# Antibody variants against Spiroplasma SepF

A helical aspartate stands out as the only acidic residue of this site, among lysines, an arginine and many hydrophobic side chains. The target was the cell division inhibitor SepF from an unclassified Spiroplasma, possibly a single domain of it, and the binder was an antibody Fv.

Target sequence: MENLETFDIDRINHFIPKEYNDVKNMAVTLKKFKTISINFSDLSSKDKIRVLDFMMGVMYALNGTYNKITKNIYVIEL

Starting Fv: VH: QVQLQQSGTELMRPGASVKISCKAFGYTFTDHLMNWMKQRPGQGLDWIGYINPDDGETTNNRKFKGKATLTVDRSSSTAYMELSSLTSEDSAVYYCARTMPFTLIPEYWGQGTLVTVSA VL: DIVLTQSPTYLAVSLGQRATISCRASESVTLLGVIFLHWYQQKPGQPPKLLIYRGSILQSGIPARFSGSGSRTDFTLTINPVETDDVATYYCQQSFTGLFTFGSGTKLEIK

Here is the predicted structure of the unmutated complex.
Amino acid sequence: MENLETFDIDRINHFIPKEYNDVKNMAVTLKKFKTISINFSDLSSKDKIRVLDFMMGVMYALNGTYNKITKNIYVIEL
Amino acid sequence: QVQLQQSGTELMRPGASVKISCKAFGYTFTDHLMNWMKQRPGQGLDWIGYINPDDGETTNNRKFKGKATLTVDRSSSTAYMELSSLTSEDSAVYYCARTMPFTLIPEYWGQGTLVTVSA
Amino acid sequence: DIVLTQSPTYLAVSLGQRATISCRASESVTLLGVIFLHWYQQKPGQPPKLLIYRGSILQSGIPARFSGSGSRTDFTLTINPVETDDVATYYCQQSFTGLFTFGSGTKLEIK
């Protein structure tokens, strides 16, 4: 049937990190699946900046790109 | 073209306060943190803190808590640092520096503002 | 606070030779392979200029004779070959926790 429709936004690994330590699973998932969606709304401003900085480091090392969807939602693709 | 333009030299007396500015040009002001650094003559660099222009939140070196207050005016794309209760130890060049986008990496620095506190 | 210890404080190198500047952190500034150690050049009367970020990535517009290496606590800035334009003070800086510190600096001169 429509396999392409099962590849929509609902199939992107989406994270809502609660603390900085959540970056470990996010990095592993990004490296494995090549795409991650991150919602920063549950982090303090300080922790949002630290998580974002780390994930940009992973992205740049692996020649990825990012797209800021909203203030708190970013998609990173490798 | 990215540019950070800092306010001019300040000649101050002990006990006074001074507010110096850093006006940003050529980029989306709210996508980058704004840092402030201190450098005394012939010495190294001290990080004072940074401010996120998007929400006004600051992260400060505890060494400068009560000494330095960081603010932004988003409408004019300008960051400010106010130094209070000035002493001769505050005589230095002060730099603003914006980060690379969405990172904690200071990338582009202003020209510096000299503050001199004389007895 | 993460203390960054630079060595040497002063370095004199013959033109065309290799300069090596060390920065040692009091605790690791690397997490899961991501490095939070950066290098700056400062000439008298000028603001610092970013040379190397995340340990080894060359900033746009910086000559390839600058390179960075190391991880965790031990980092090296290498200038090879040294040219007259490289006379400056060099600083390492860490951003690991969002609480930044700078090394004390290394002044490079030409012999």

Nothing here was measured: the structures were modelled, and every effect on binding was a computational judgment of the modelled interface.

Antibody residues are prefixed H: (heavy) or L: (light) and numbered sequentially along each chain; target residues have no prefix. Each variant was made from, and compared with, the parent, meaning the best design up to that point.

## 1. H:N52I

In CDR-H2, H:N52 rested against I49. Replacing it with isoleucine increased predicted affinity, and this variant became the parent. The new side chain lay against S45 and K46, while the backbone of H:T58 gained a hydrogen bond to K46. A branched hydrocarbon probably suited the nonpolar stem of that lysine and helped settle the loop.

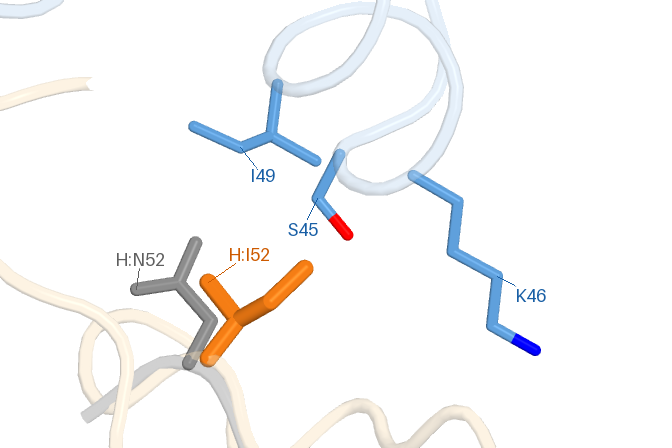
H:N52I beside S45, K46 and I49, with the old side chain in gray, the new one in orange and target residues in blue. Each close-up shows one of several predicted models, with close polar atoms joined by dashes; the discussion ignores those that don't recur across predictions.

## 2. H:Y50L

H:Y50, also in CDR-H2, only grazed I49. With leucine there, the antibody was predicted to bind far worse, and no reliable pose emerged. So slight a contact did not explain the loss; the ring may have supported the surrounding loops.

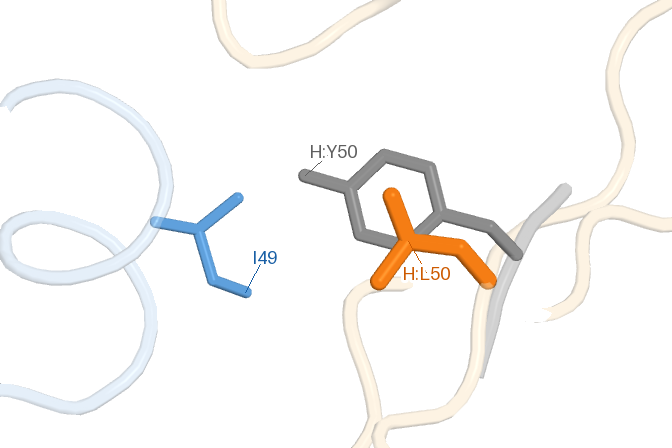
H:Y50L shown with I49.

## 3. H:I52R

Arginine replaced the isoleucine that lay against S45 and K46. Predicted affinity decreased sharply. H:R52 hydrogen-bonded to S45 and touched I49, but brought its positive charge close to K48. The hydrogen bonds from H:D55 to S45 and from H:T58 to K46 disappeared. Repulsion and a disturbed loop probably both contributed.

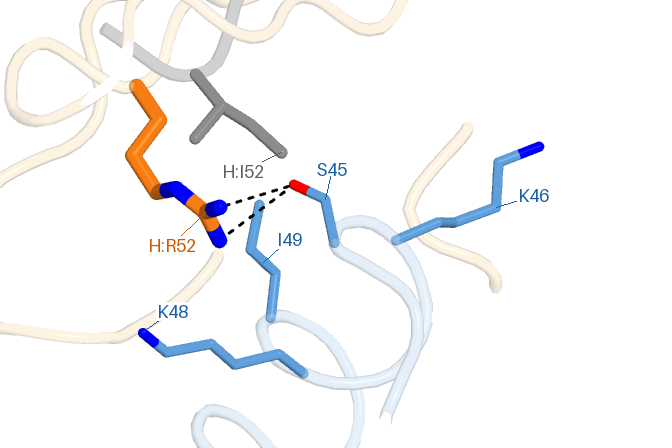
H:I52R among S45, K46, K48 and I49.

## 4. L:S95H

L:S95 in CDR-L3 had no consistent contact with the target. The histidine variant was predicted to bind better and took over as parent. L:H95 leaned on D53 and hydrogen-bonded to it, apparently bridging a gap too wide for serine. Elsewhere, L:F36 gained contact with F54, while H:L104 lost R50 and L:R54 lost G57.

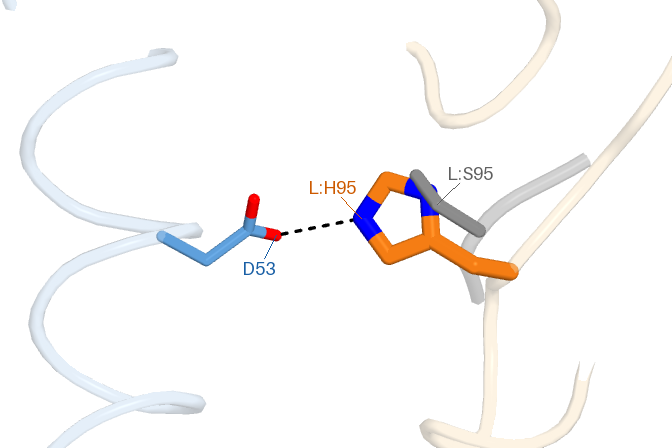
L:S95H next to D53.

## 5. H:I52D

This mutation put aspartate in place of H:I52, the neighbor of S45 and K46. A large decrease in predicted affinity followed. H:D52 touched I49 instead and formed no salt bridge with the nearby lysines. Since both charges fared badly here, the position seemed to favor an uncharged side chain, perhaps because a partly buried charge loses its water.

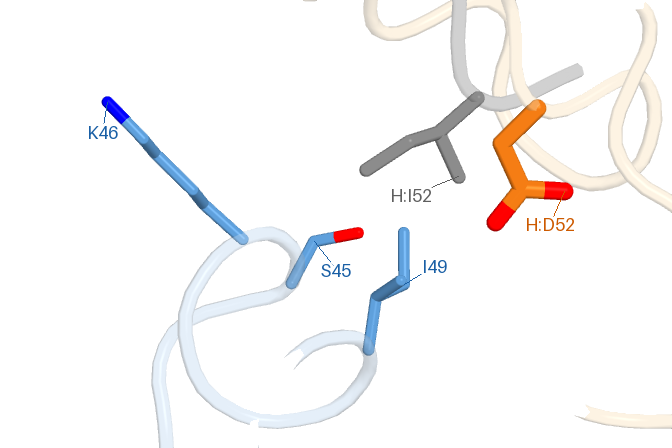
H:I52D with S45, K46 and I49.

## 6. H:E57S

H:E57 in CDR-H2 brushed S45 and K46. Shortening it to serine left predicted affinity about the same, so the parent was retained. H:S57 hydrogen-bonded to S45, but such a bond may merely have replaced one with water.

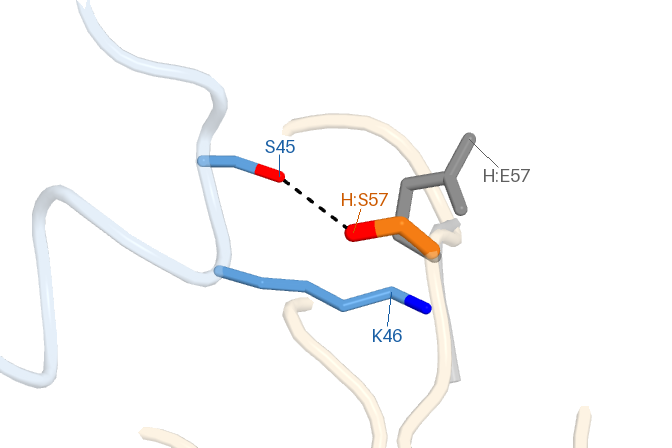
H:E57S near S45 and K46.

## 7. L:I57M

L:I57 in CDR-L2 sat against Y60. The methionine variant was predicted to bind about as well as the parent and was not kept. Its flexible side chain hardly reached Y60, suggesting that close packing there mattered little.

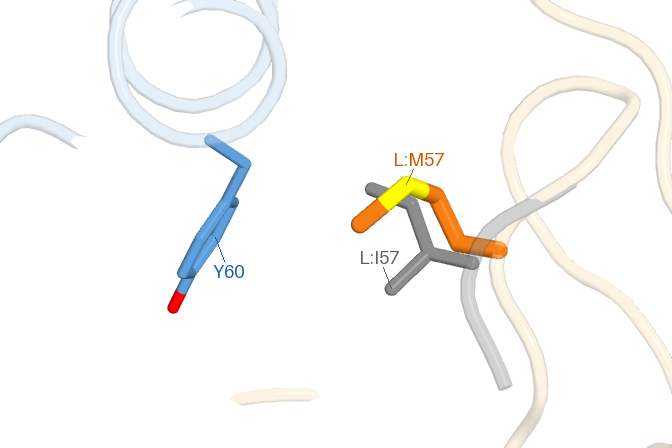
L:I57M alongside Y60.

## 8. L:L32I

In CDR-L1, L:L32 contacted K24 and F54. Switching to isoleucine made no appreciable difference to predicted affinity, and the parent stayed. Both contacts survived, and others appeared, including H:M100 with Y60 and L:L31 with Y20. Either aliphatic shape seemed able to cover this patch.

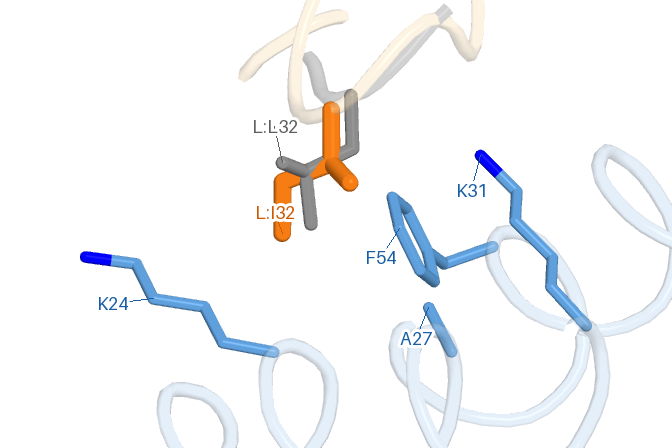
L:L32I with K24, A27, K31 and F54.

## 9. H:L104R

H:L104 in CDR-H3 nestled against I49 and D53, and its backbone hydrogen-bonded to D53. The arginine variant was predicted to bind much worse. H:R104 still touched both residues and formed a salt bridge with D53, but its original backbone bond was gone and its charge lay near R50. Repulsion beside an aspartate already paired with L:R54 probably outweighed the new bridge.

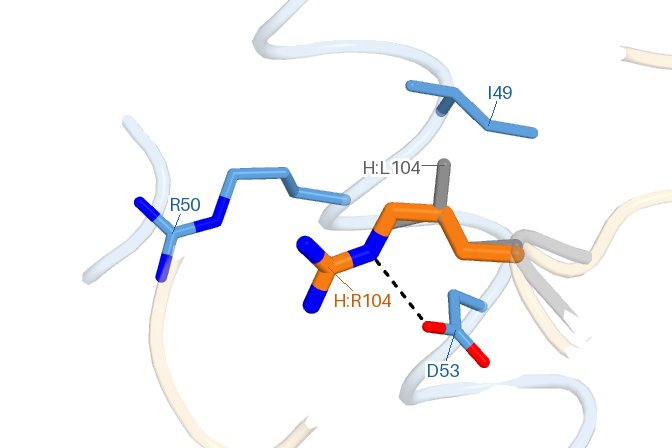
H:L104R among I49, R50 and D53.

## 10. H:T103L

The adjacent H:T103 touched M56. Predicted affinity decreased when it became leucine. The larger side chain reached D53 as well as M56, but H:F102 lost contact with Y66 and Y74. The added bulk may have shifted CDR-H3 away from those strand residues.

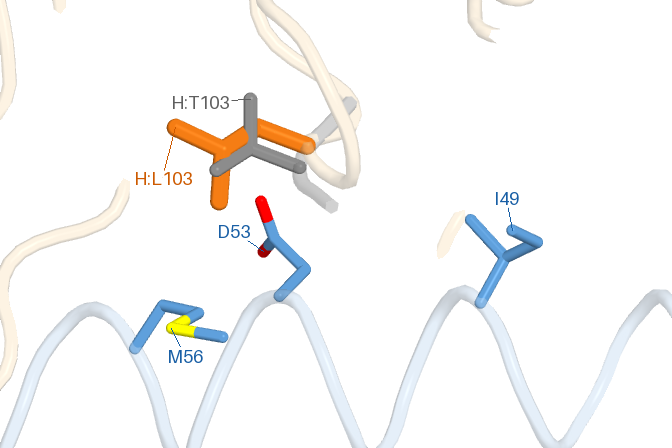
H:T103L with I49, D53 and M56.

## 11. H:F102D

H:F102 in CDR-H3 lay between helix and strands, contacting L52, M56, Y66, K68 and Y74. Aspartate increased predicted affinity, making this the new parent. H:D102 no longer touched K68, but stayed against L52, M56 and Y74 and hydrogen-bonded to Y66 and Y74. H:L104 also regained R50. The tyrosine hydroxyls likely gave the carboxylate polar partners that a phenyl ring could not use.

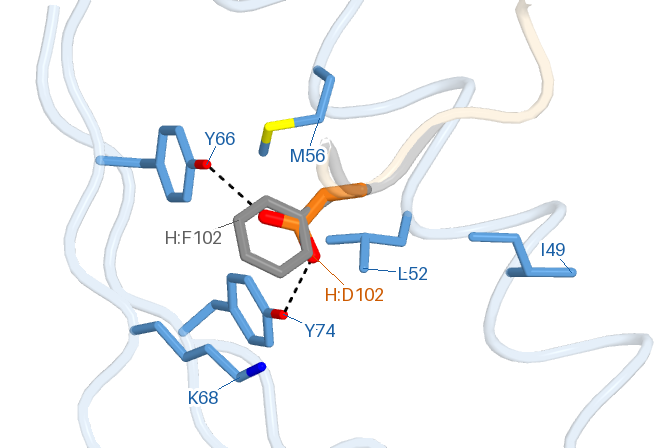
H:F102D surrounded by I49, L52, M56, Y66, K68 and Y74.

## 12. H:T59D

H:T59 in CDR-H2 made only glancing contact with K46. With aspartate, predicted affinity held steady and the parent stood. H:D59 met K46 more fully but formed no salt bridge, which may be why the opposite charge brought no benefit.

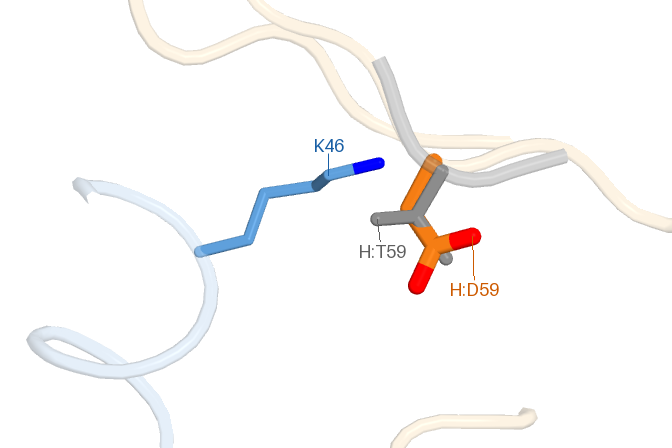
H:T59D beside K46.

## 13. L:R54K

L:R54 in CDR-L2 formed a salt bridge with D53 and hydrogen-bonded to its backbone. The lysine variant was predicted to bind worse. L:K54 lost both interactions and rested on G57, while H:L104 lost R50. Positive charge alone seemed insufficient, probably because arginine's longer reach and broad guanidinium group let it engage side chain and backbone together.

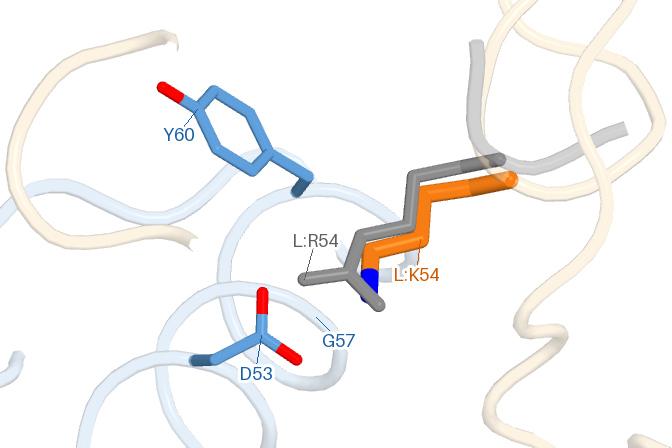
L:R54K with D53, G57 and Y60.

## 14. L:L31I

L:L31 in CDR-L1 leaned on F54. Exchanging it for isoleucine left predicted affinity essentially unchanged, and the mutation was set aside. L:I31 kept that contact, suggesting that the ring accepted either branching pattern.

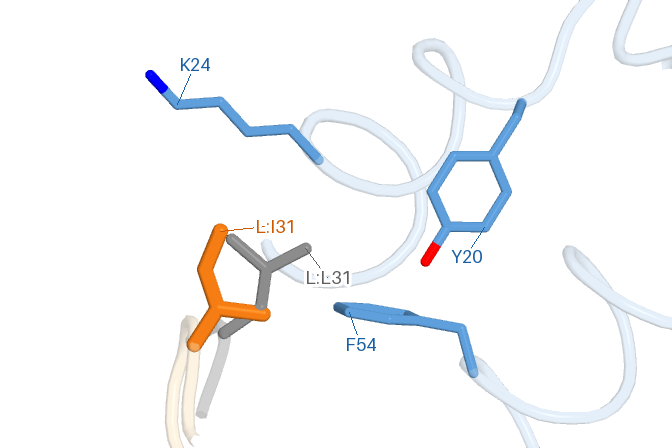
L:L31I near Y20, K24 and F54.

## 15. L:T97K

The backbone of L:T97 in CDR-L3 hydrogen-bonded to R50. With lysine, the antibody was predicted to bind much as before, so the parent remained. L:K97 only skimmed R50, the hydrogen bond vanished and H:L104 also lost R50. These contacts appeared to contribute little.

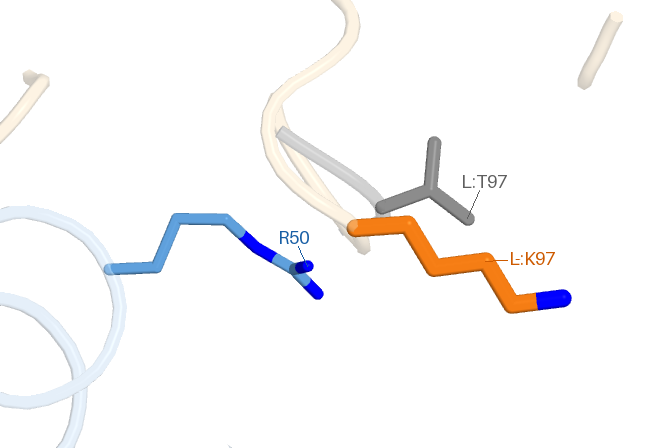
L:T97K next to R50.

## 16. L:G33L

L:G33 in CDR-L1 lay just within reach of A61. Leucine had no clear effect on predicted affinity and was not adopted. It scarcely touched A61 either, and the backbone hydrogen bond from L:L32 to K31 was lost. The added side chain apparently found little surface to cover.

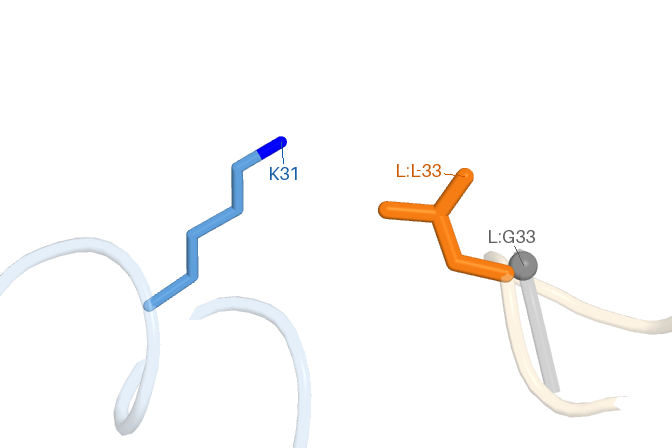
L:G33L shown with K31.

## 17. H:I105V

H:I105 in CDR-H3 had marginal contact with D53. Trimming it to valine left predicted affinity level with the parent, which was kept. H:V105 was similarly distant, so the removed carbon had probably done little at the interface.

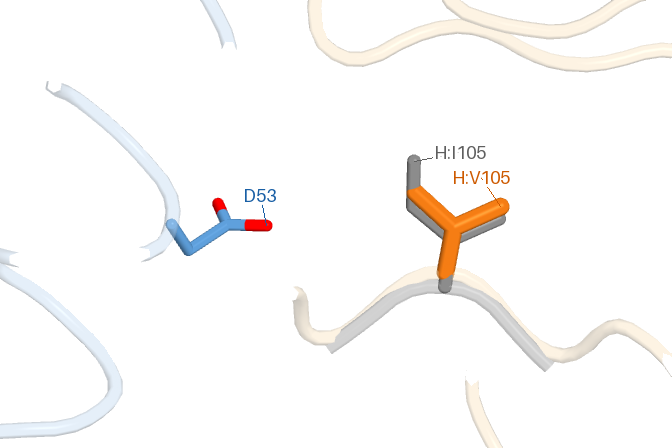
H:I105V near D53.

## The resulting design

The best design was variant 11, carrying H:N52I + L:S95H + H:F102D. It was predicted to bind far better than the starting Fv, with a confidently modelled interface.

Final Fv: VH: QVQLQQSGTELMRPGASVKISCKAFGYTFTDHLMNWMKQRPGQGLDWIGYIIPDDGETTNNRKFKGKATLTVDRSSSTAYMELSSLTSEDSAVYYCARTMPDTLIPEYWGQGTLVTVSA VL: DIVLTQSPTYLAVSLGQRATISCRASESVTLLGVIFLHWYQQKPGQPPKLLIYRGSILQSGIPARFSGSGSRTDFTLTINPVETDDVATYYCQQHFTGLFTFGSGTKLEIK

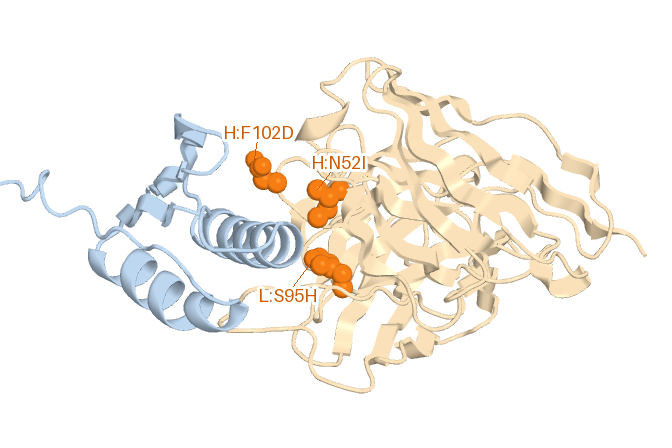
The final complex, with the target in pale blue, the binder in pale orange and side chains that differ from the start as orange spheres.

## What the target wanted from a binder

The predictions favored surrounding D53 with well-placed hydrogen-bond donors: arginine at L:54, histidine at L:95 and the backbone of H:L104. Toward the strands, they preferred aspartate to phenylalanine at H:102, where it could accept hydrogen bonds from Y66 and Y74, with a small threonine beside it at H:103.

Along the helix, the models favored isoleucine at H:52 against S45 and K46, and leucine at H:104 against I49. F54 was covered by hydrophobic CDR-L1 residues, with leucine and isoleucine serving about equally at L:31 and L:32. The salt bridge from H:D54 to K71 and the hydrogen bond from H:D55 to S45 were also present in the final model, though neither position was varied.

The predictions argued against either charge at H:52, arginine at H:104 near R50, added bulk at H:103, lysine at L:54, and trading the ring of H:Y50 for leucine. The mutations tried at H:57, H:59, H:105, L:33, L:57 and L:97 made little predicted difference.